Reading an antibody interface on thioredoxin

A tryptophan sits just ahead of the two cysteines in the catalytic motif of this thioredoxin from a Delongbacteria bacterium, offering a broad ring for a binder to lean on. Our binder is an antibody Fv, with a heavy chain (HC) and a light chain (LC). All structures and binding effects here are model predictions, and experiments might show otherwise.

Target: MGALHVSDKDFNKEVIKSDIPVLVDCWAEWCGPCRMVGPVIDKLADEYKGKFKITKLDVDHNRETATKYQIQSIPTMMIFVKGEVVDGFIGAHPEASIRAKLDKYIK

Starting design: VH: QVQLVESGGGVVQPGRSLRLSCAASGFTFSDDTMHWVRQAPGKGLEWVAVISGSGDSKSYIESVKGRFTISRDNSKNTLYLQMNSLRVEDTAVYYCALERVDSYSGLDNWGQGTLVTVSS VL: DVVMTQSPLSLAVTLGQPASISCRSTQSLSGLAGFGFLNWFQQRPGQSPRRLIYKVSNRDSGVPDRFSGSESGTDFTLKISRVEAEDVGLYYCMQWALGAPTFGQGTKVEIK

Backbone model:
Amino acid sequence: MGALHVSDKDFNKEVIKSDIPVLVDCWAEWCGPCRMVGPVIDKLADEYKGKFKITKLDVDHNRETATKYQIQSIPTMMIFVKGEVVDGFIGAHPEASIRAKLDKYIK
Amino acid sequence: QVQLVESGGGVVQPGRSLRLSCAASGFTFSDDTMHWVRQAPGKGLEWVAVISGSGDSKSYIESVKGRFTISRDNSKNTLYLQMNSLRVEDTAVYYCALERVDSYSGLDNWGQGTLVTVSS
Amino acid sequence: DVVMTQSPLSLAVTLGQPASISCRSTQSLSGLAGFGFLNWFQQRPGQSPRRLIYKVSNRDSGVPDRFSGSESGTDFTLKISRVEAEDVGLYYCMQWALGAPTFGQGTKVEIK
């Protein structure tokens, strides 16, 4: 299962128009810390299904979205609620820290 | 056992080009991310560039963007650094270094280095 | 850009005595230690770098047990319990929590 991979083409549909909160994990294949956190993101995607949509955006291949949100370093995670960025964090974080952020936006 | 052997260093004038090679053996080269790291004489380590296992994803330190190109030929187990428009400040020993795909720790194996001297 | 700051930059140690090298990020990496993003490297005179410690505290193969790594908050420490002549050289920390790897400035260890 794992996180949904979004692109410039489907970002509006999958993230902006989502009825539940969305996490966007901005990554690139060259990025070691991105690859280390990736499995944690996939695990959380399965666990939070229905409560929080967990997605990944490859910034090397989706430049339009990366530029629009001014992604200047990776990994970077953005949290969207009702189409707006309401929270996020920069850098790779342990699972417990990621959970704490996600749980703020579900009830 | 992992072996990394750099070559192609030498003395060149500013504005000229060099191509460095790193021959790899003892591991599945195509799976692993590779790096170039340099060390100016008497100075510390400076990361230069990275390329993903597939070769599709790359990044560079700002001071070399537009001048240096990292590449790899997975059929030859070889990593490259094309260095154009060389400057005196590019003078350094250049190391290739390995990041294994299954490790949280990077740069677990290093080559012996190849010296690039840029001087008039 | 994540900047790693090492302290001290130079350390003269009597043979057989302990040595301690610190590394700290000036950009917040608080809470990132659980991912093992801090490595230590040794560079003996005239040699290429060698990884000593990965994931903050794990020794690489062939590294003597007199070397140990630890963390406290955003500070990371490399300790040599009893310095030997072969431990002379440069020591670097490296973070890999954000973007590409970045190194500390290095700490020169000498026997006095």
């Amino acid at each position: 299962m794992g996180a949904l991979h979004v692109s410039d083409k489907d970002f509006n549909k999958e993230v902006i128009k989502s009825d539940i909160p969305v996490l966007v994990d901005c990554w690139a294949e060259w990025c070691g810390p991105c690859r280390m956190v990736g499995p944690v993101i996939d695990k959380l995607a399965d666990e939070y299904k229905g409560k929080f949509k967990i997605t990944k955006l490859d910034v090397d291949h989706n430049r339009e979205t990366a530029t629009k949100y001014q992604i200047q370093s990776i990994p970077t995670m953005m949290i969207f609620v009702k189409g707006e960025v309401v929270d996020g964090f920069i850098g790779a974080h342990p699972e417990a820290s990621i959970r704490a952020k996600l749980d703020k936006y579900i009830k | 056992q992992v072996q990394l052997v750099e070559s192609g260093g030498g003395v060149v004038q500013p504005g000229r080009s060099l191509r460095l090679s790193c021959a790899a053996s003892g591991f599945t080269f195509s799976d692993d991310t590779m790096h170039w790291v340099r060390q100016a004489p008497g100075k510390g380590l400076e990361w230069v560039a990275v390329i993903s296992g597939s070769g599709d994803s790359k990044s560079y330190i700002e001071s070399v963007k537009g001048r240096f190109t990292i590449s790899r030929d997975n059929s030859k187990n070889t990593l490259y650094l094309q260095m154009n428009s060389l400057r005196v400040e590019d003078t350094a020993v250049y190391y290739c270094a390995l990041e294994r795909v299954d490790s949280y720790s990077g740069l677990d194996n290093w080559g012996q280095g190849t010296l690039v001297t840029v001087s008039s | 850009d994540v900047v790693m700051t090492q302290s001290p930059l130079s350390l003269a140690v009597t043979l057989g005595q302990p040595a301690s090298i610190s590394c700290r990020s000036t950009q917040s990496l608080s809470g990132l230690a659980g991912f093992g993003f801090l490595n230590w490297f040794q560079q003996r005179p005239g040699q290429s770098p060698r990884r000593l410690i990965y994931k903050v505290s794990n020794r690489d193969s062939g590294v003597p047990d007199r070397f140990s790594g630890s963390e406290s908050g955003t500070d990371f420490t490399l300790k040599i319990s009893r310095v030997e002549a072969e431990d002379v050289g440069l020591y670097y920390c490296m973070q890999w929590a954000l973007g590409a790897p970045t190194f500390g400035q290095g700490t020169k260890v000498e026997i006095k």

Numbering runs sequentially along each chain, and residues without HC or LC belong to the target. At the start, HC CDR-H2 surrounds E29 and the tryptophan, W30, while CDR-H3 meets the helix bearing R35 and M36. The LC covers G32, P33 and the stretches around I74 and A92. Each trial alters the incumbent, the best design so far.

True or false: S to P at HC position 54, with L to I at LC position 32, is predicted to weaken binding? True, and greatly; no reliable complex emerges. HC S54 hydrogen-bonds to E29, which proline cannot do, and LC L32 rests on H93. Either change could be responsible.

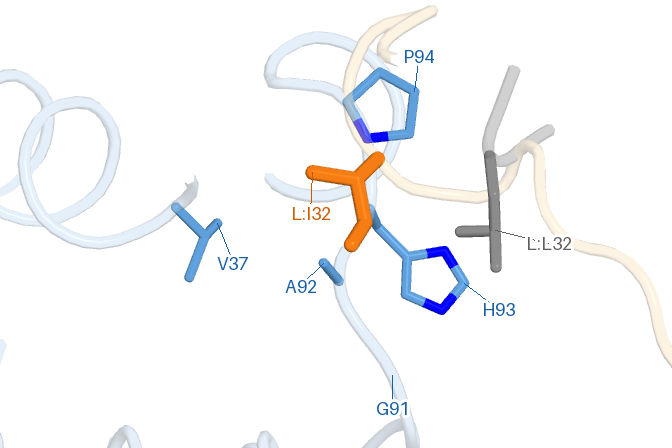
L to I at LC position 32 near H93 and P94, with the old side chain gray, the new one orange and target residues blue. The close-ups each come from a single predicted structure, whose polar contacts are dashed; the text goes by what most predictions agree on, which may be fewer bonds.

Can you tell whether S to T at HC position 57, with F to I at LC position 35, improves predicted affinity? No, it drops sharply, and the binder's placement becomes uncertain. HC S57 fits against E29 and W30, hydrogen-bonding to D60 and the W30 backbone, while LC F35 lies on P94. Threonine's extra methyl may crowd the first site, or isoleucine may be a poor substitute for a flat ring on proline.

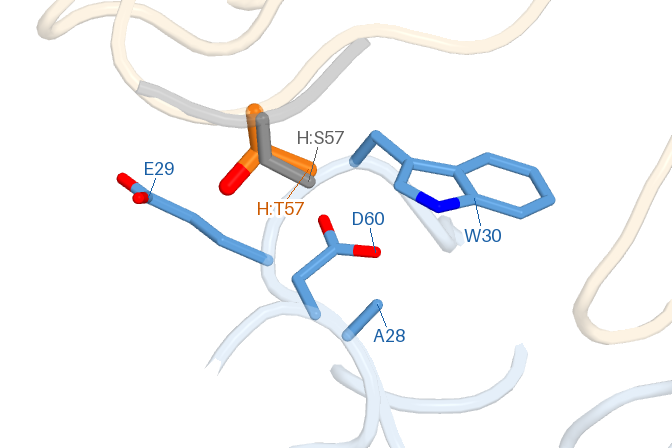
S to T at HC position 57, beside E29, W30 and D60.

Is S to L at HC position 54 likely to harm binding? Yes, the predicted harm is large, with no dependable docking. This change stands alone, so it teaches more. Leucine puts a greasy group where a hydroxyl met the E29 carboxylate, suggesting that this spot wants a small hydrogen-bond donor.

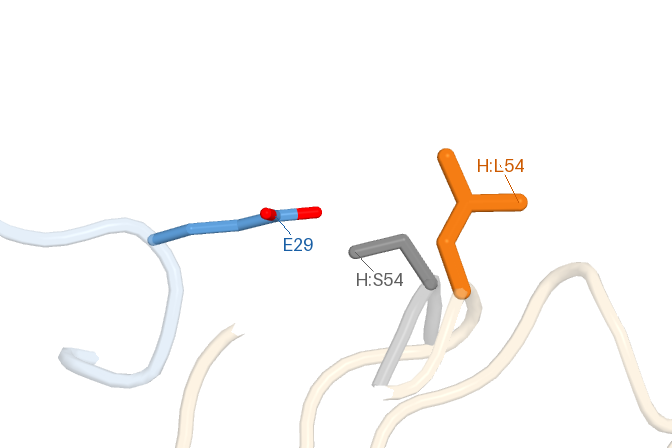
S to L at HC position 54, beside E29.

Is L to K at LC position 98 expected to enhance or reduce affinity? To reduce it greatly. LC L98, in CDR-L3, nestles against S73, I90 and G91, whereas the lysine variant has no clear placement. A charge is probably costly on this largely nonpolar patch.

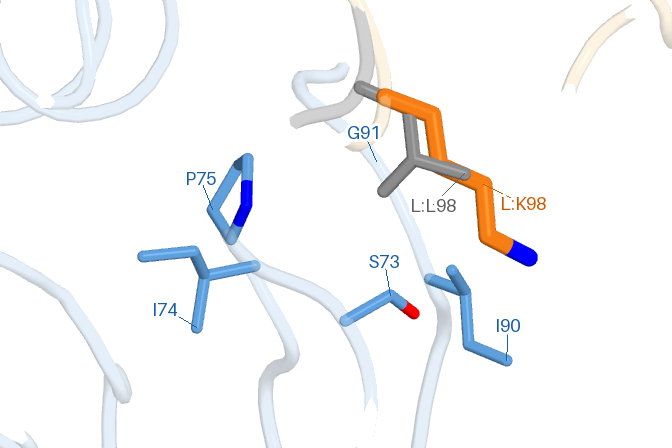
L to K at LC position 98, among S73, I90 and G91.

True or false: A to V at LC position 100 loosens the modelled binding? True, by a wide margin. The alanine only grazes W30, yet valine leaves the complex unresolved. So faint a contact explains little, though the loop may lack room for a branched side chain.

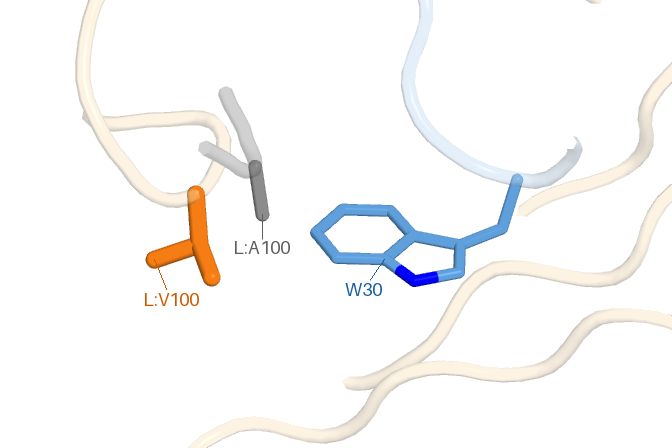
A to V at LC position 100, near W30.

Would you say that E to K at HC position 99 improves affinity? No, predicted affinity falls steeply, and no convincing arrangement is found. HC E99, in CDR-H3, forms a salt bridge with R35. Lysine reverses the charge, presumably turning attraction into repulsion.

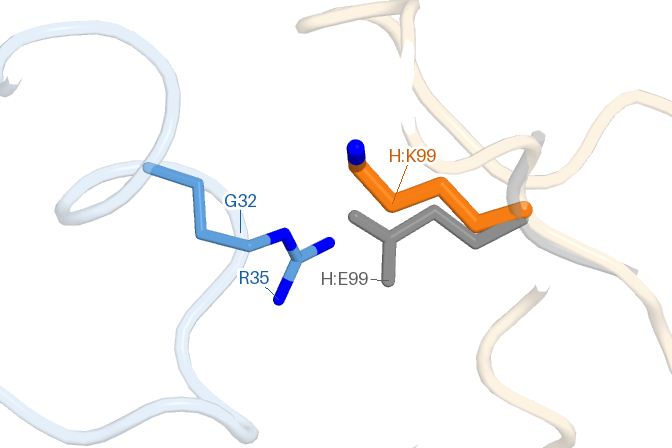
E to K at HC position 99, near G32 and R35.

Is S to D at HC position 57, with F to L at LC position 35, likely to be harmful? Yes, very harmful in the prediction, which settles on no trustworthy complex. Aspartate would bring a negative charge between E29 and D60, where serine hydrogen-bonded, and leucine removes the ring from P94. Their effects cannot be separated.

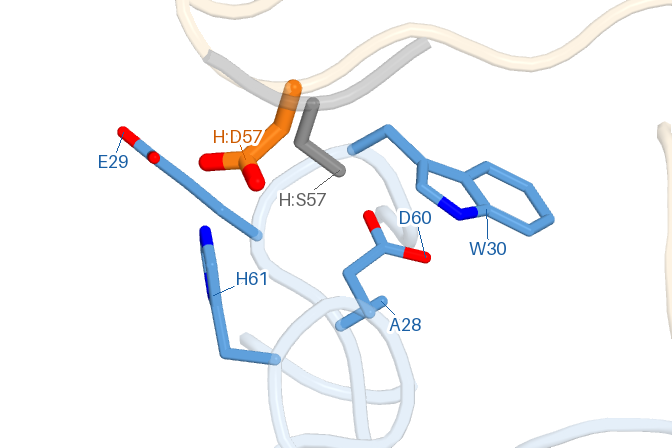
S to D at HC position 57, beside E29, W30 and D60.

Should we expect G to R at LC position 31, with L to N at LC position 32, to enhance or reduce affinity? Expect a large reduction, with the docking left in doubt. In CDR-L1, the glycine brushes P94 and the leucine meets H93. Losing glycine's flexibility or leucine's nonpolar surface could each unsettle the loop.

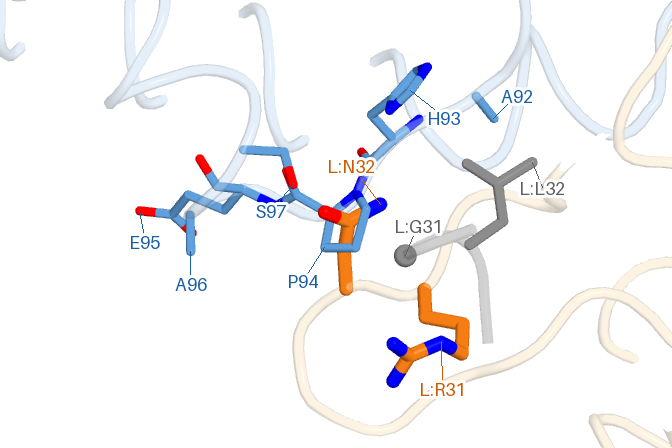
G to R at LC position 31 and L to N at LC position 32, near H93 and P94.

True or false: W to Y at LC position 96 is predicted to bind less tightly than the incumbent? False; predicted binding is tighter, and this becomes the incumbent. Tyrosine lies against G32 and P33 just as tryptophan did, and elsewhere HC T33 gains a hydrogen bond to R35. The smaller ring may preserve the flat contact while letting neighboring loops settle.

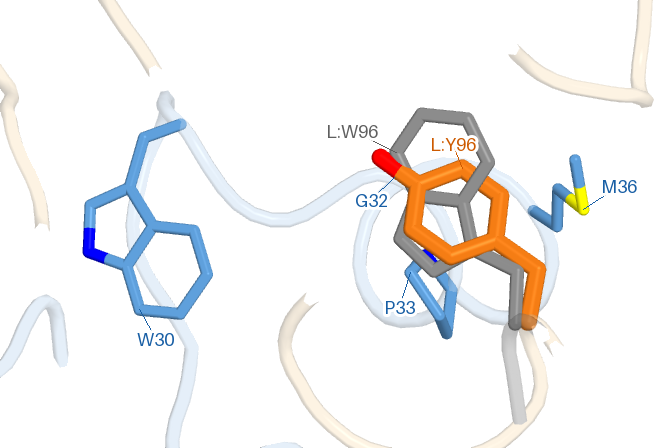
W to Y at LC position 96, by G32 and P33.

Can you tell whether L to K at LC position 32 raises affinity? No, the prediction is far poorer and yields no secure placement. In the new incumbent this leucine has no lasting contact with the target, so the contacts do not explain the loss.

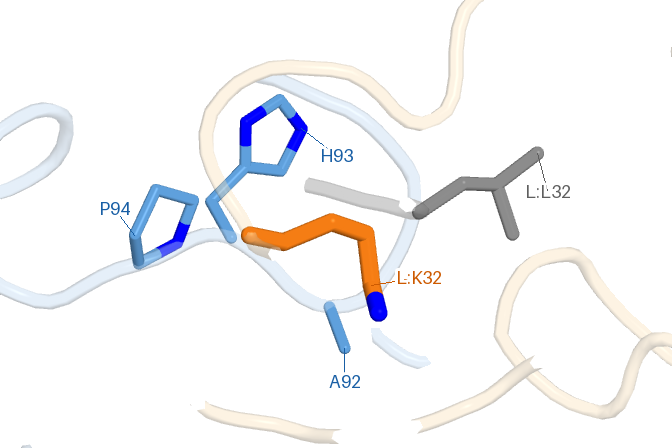
L to K at LC position 32, near A92, H93 and P94.

Is V to W at HC position 50, with S to M at HC position 57, likely to hurt binding? Yes, badly, and the modelled complex is no longer credible. Both original residues sit against W30. The larger replacements may overfill that space, and methionine also gives up serine's hydrogen-bonding hydroxyl.

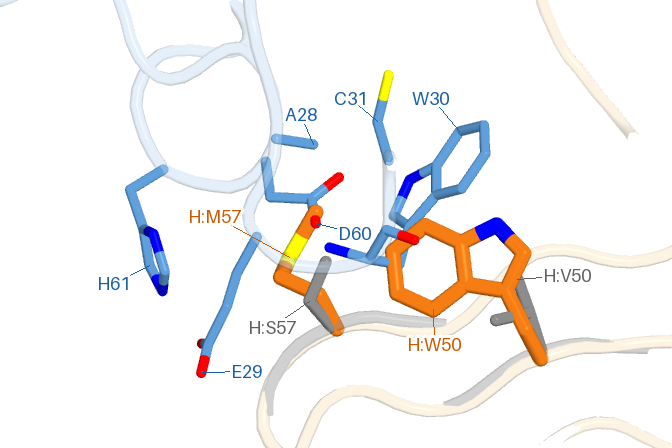
V to W at HC position 50 and S to M at HC position 57, around W30, E29 and D60.

Is S to N at HC position 54, with S to E at HC position 57, expected to enhance or reduce affinity? To reduce it markedly, with no firm docking. Asparagine could still donate a hydrogen bond to E29, but with a different reach, and glutamate adds charge near E29 and D60. Repulsion is plausible, though neither change is isolated.

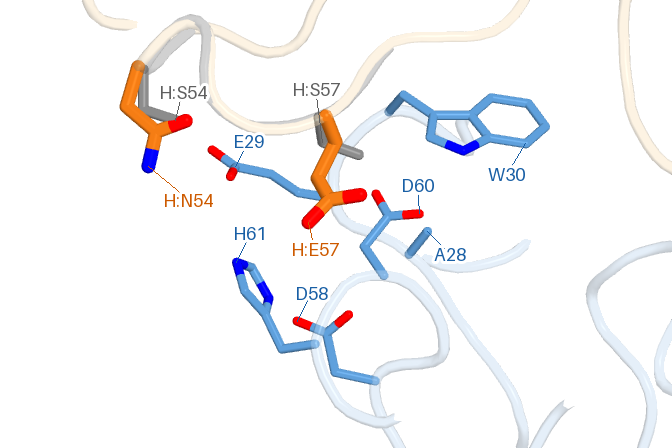
S to N at HC position 54 and S to E at HC position 57, near E29, W30 and D60.

True or false: T to I at HC position 33, with K to Y at HC position 58, weakens predicted binding? False; it strengthens it, and both changes join the incumbent. HC I33 trades threonine's hydrogen bond to R35 for light touches on E29, W30, G32 and R35. HC Y58 skims W30 and D60, as lysine did. HC S52 gains packing on W30 but loses a hydrogen bond to E29, and LC L98 leaves I90. A closer fit around W30 may outweigh the losses, but neither change can claim the credit.

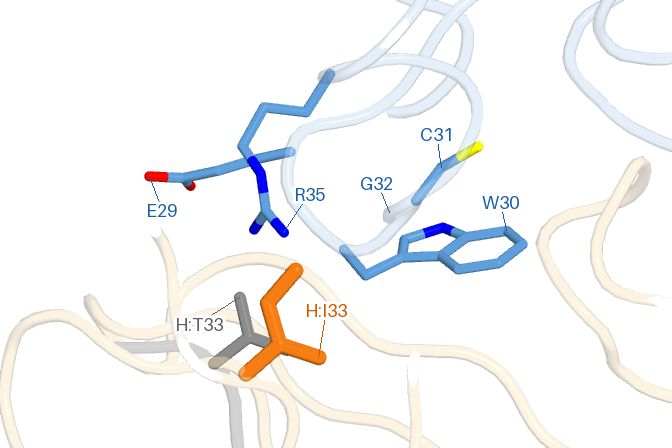
T to I at HC position 33, near E29, W30, G32 and R35.

Would you say that L to K at LC position 32 improves affinity in this new setting? No, predicted affinity drops. Neither side chain holds a steady target contact. LC L98 regains I90 while HC S52 slips off W30, so any cost appears to be indirect.

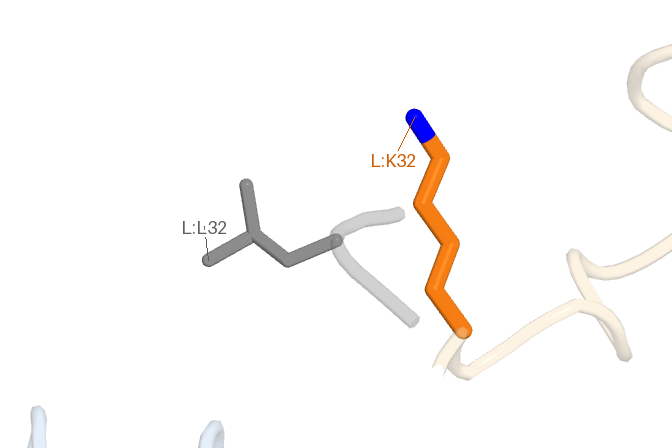
L to K at LC position 32, with no target residue close enough to draw.

Is S to N at HC position 52, with S to G at HC position 57, likely to damage binding? Yes, the predicted damage is severe, and the binder finds no definite position. Both serines lie against E29 and W30. Asparagine adds bulk, while glycine removes a hydroxyl and may loosen the loop. Every replacement of HC S57 so far has come with another change, so the case for serine is suggestive only.

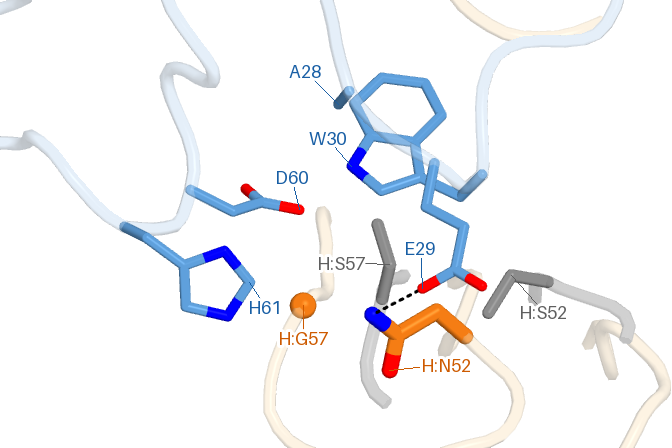
S to N at HC position 52 and S to G at HC position 57, near E29, W30 and D60.

Is S to G at HC position 103 expected to enhance or reduce affinity? To reduce it substantially. The serine's slight touch on M36 disappears and the binder shifts, with HC S52 losing W30 and LC L98 picking up I90. Glycine may make CDR-H3 too flexible to hold its place.

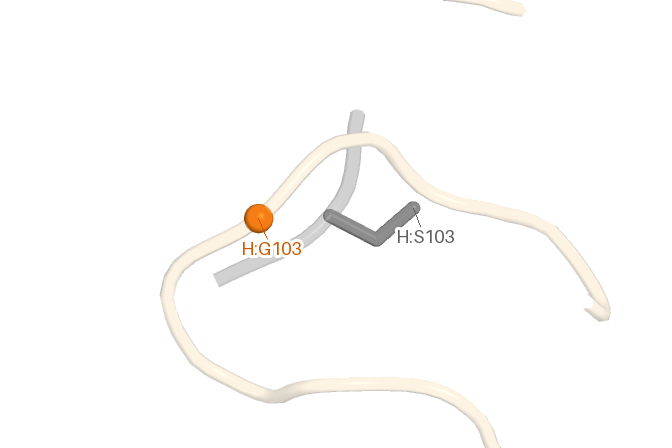
S to G at HC position 103, with no target residue within drawing range.

True or false: D to Y at HC position 32, with L to K at LC position 32, gives weaker modelled binding? False; it is tighter, and both changes are kept. HC position 32, in CDR-H1, has no steady target contact before or after, and LC K32 just brushes P94. Elsewhere LC F37 gains packing on H93, and LC L98 on G91. Since lysine alone set this same incumbent back, the gain probably comes from the tyrosine or the pairing, by a route the contacts leave unclear.

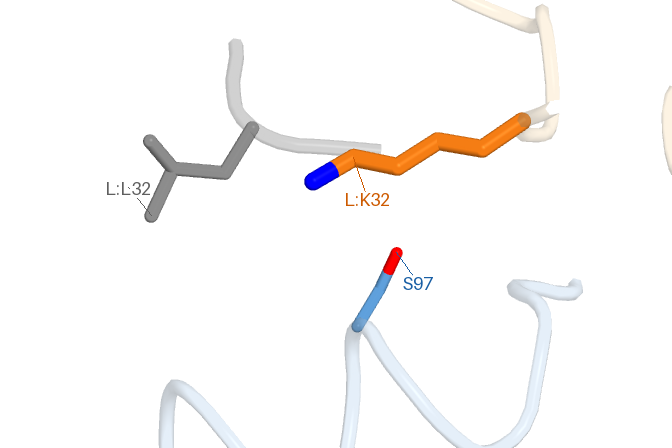
L to K at LC position 32, with target residue S97.

That design is the overall best, predicted to bind far better than the start and with a confidently modelled interface. It carries Y32, I33 and Y58 in the HC, and K32 and Y96 in the LC.

Final design: VH: QVQLVESGGGVVQPGRSLRLSCAASGFTFSDYIMHWVRQAPGKGLEWVAVISGSGDSYSYIESVKGRFTISRDNSKNTLYLQMNSLRVEDTAVYYCALERVDSYSGLDNWGQGTLVTVSS VL: DVVMTQSPLSLAVTLGQPASISCRSTQSLSGKAGFGFLNWFQQRPGQSPRRLIYKVSNRDSGVPDRFSGSESGTDFTLKISRVEAEDVGLYYCMQYALGAPTFGQGTKVEIK

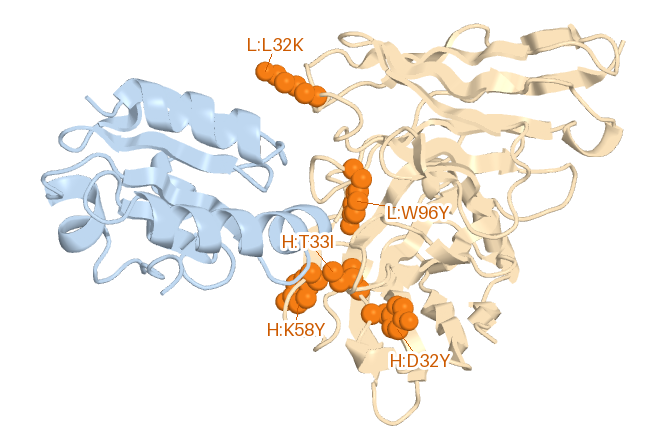
The whole final complex, with the target pale blue, the binder pale orange and side chains that differ from the start as orange spheres.

So what does this target want? Around E29, W30 and D60, the predictions favor compact side chains: valine at HC 50 and serines at HC 52, 54, 57 and 59, with HC S54 and HC S57 supplying hydrogen bonds. Along the helix they favor aromatic rings, with LC Y96 on G32 and P33, and HC Y104 against G32, R35 and M36, also hydrogen-bonding to R35. LC F37 covers M36, A92 and H93, and LC F35 covers P94. CDR-L3 pairs backbone to backbone, LC A97 with A92 and LC G99 with I74, while the nonpolar LC L98 rests on G91 between them.

The predictions argue against lysine at LC 98, leucine at HC 54, valine at LC 100 and glycine at HC 103. They also disfavor lysine at HC 99 near R35, although the original salt bridge is not among the final contacts. On evidence from paired changes only, they discourage bulk or negative charge at HC 57. Lysine at LC 32 is favored only alongside HC Y32, so judge such peripheral changes in the company they will keep.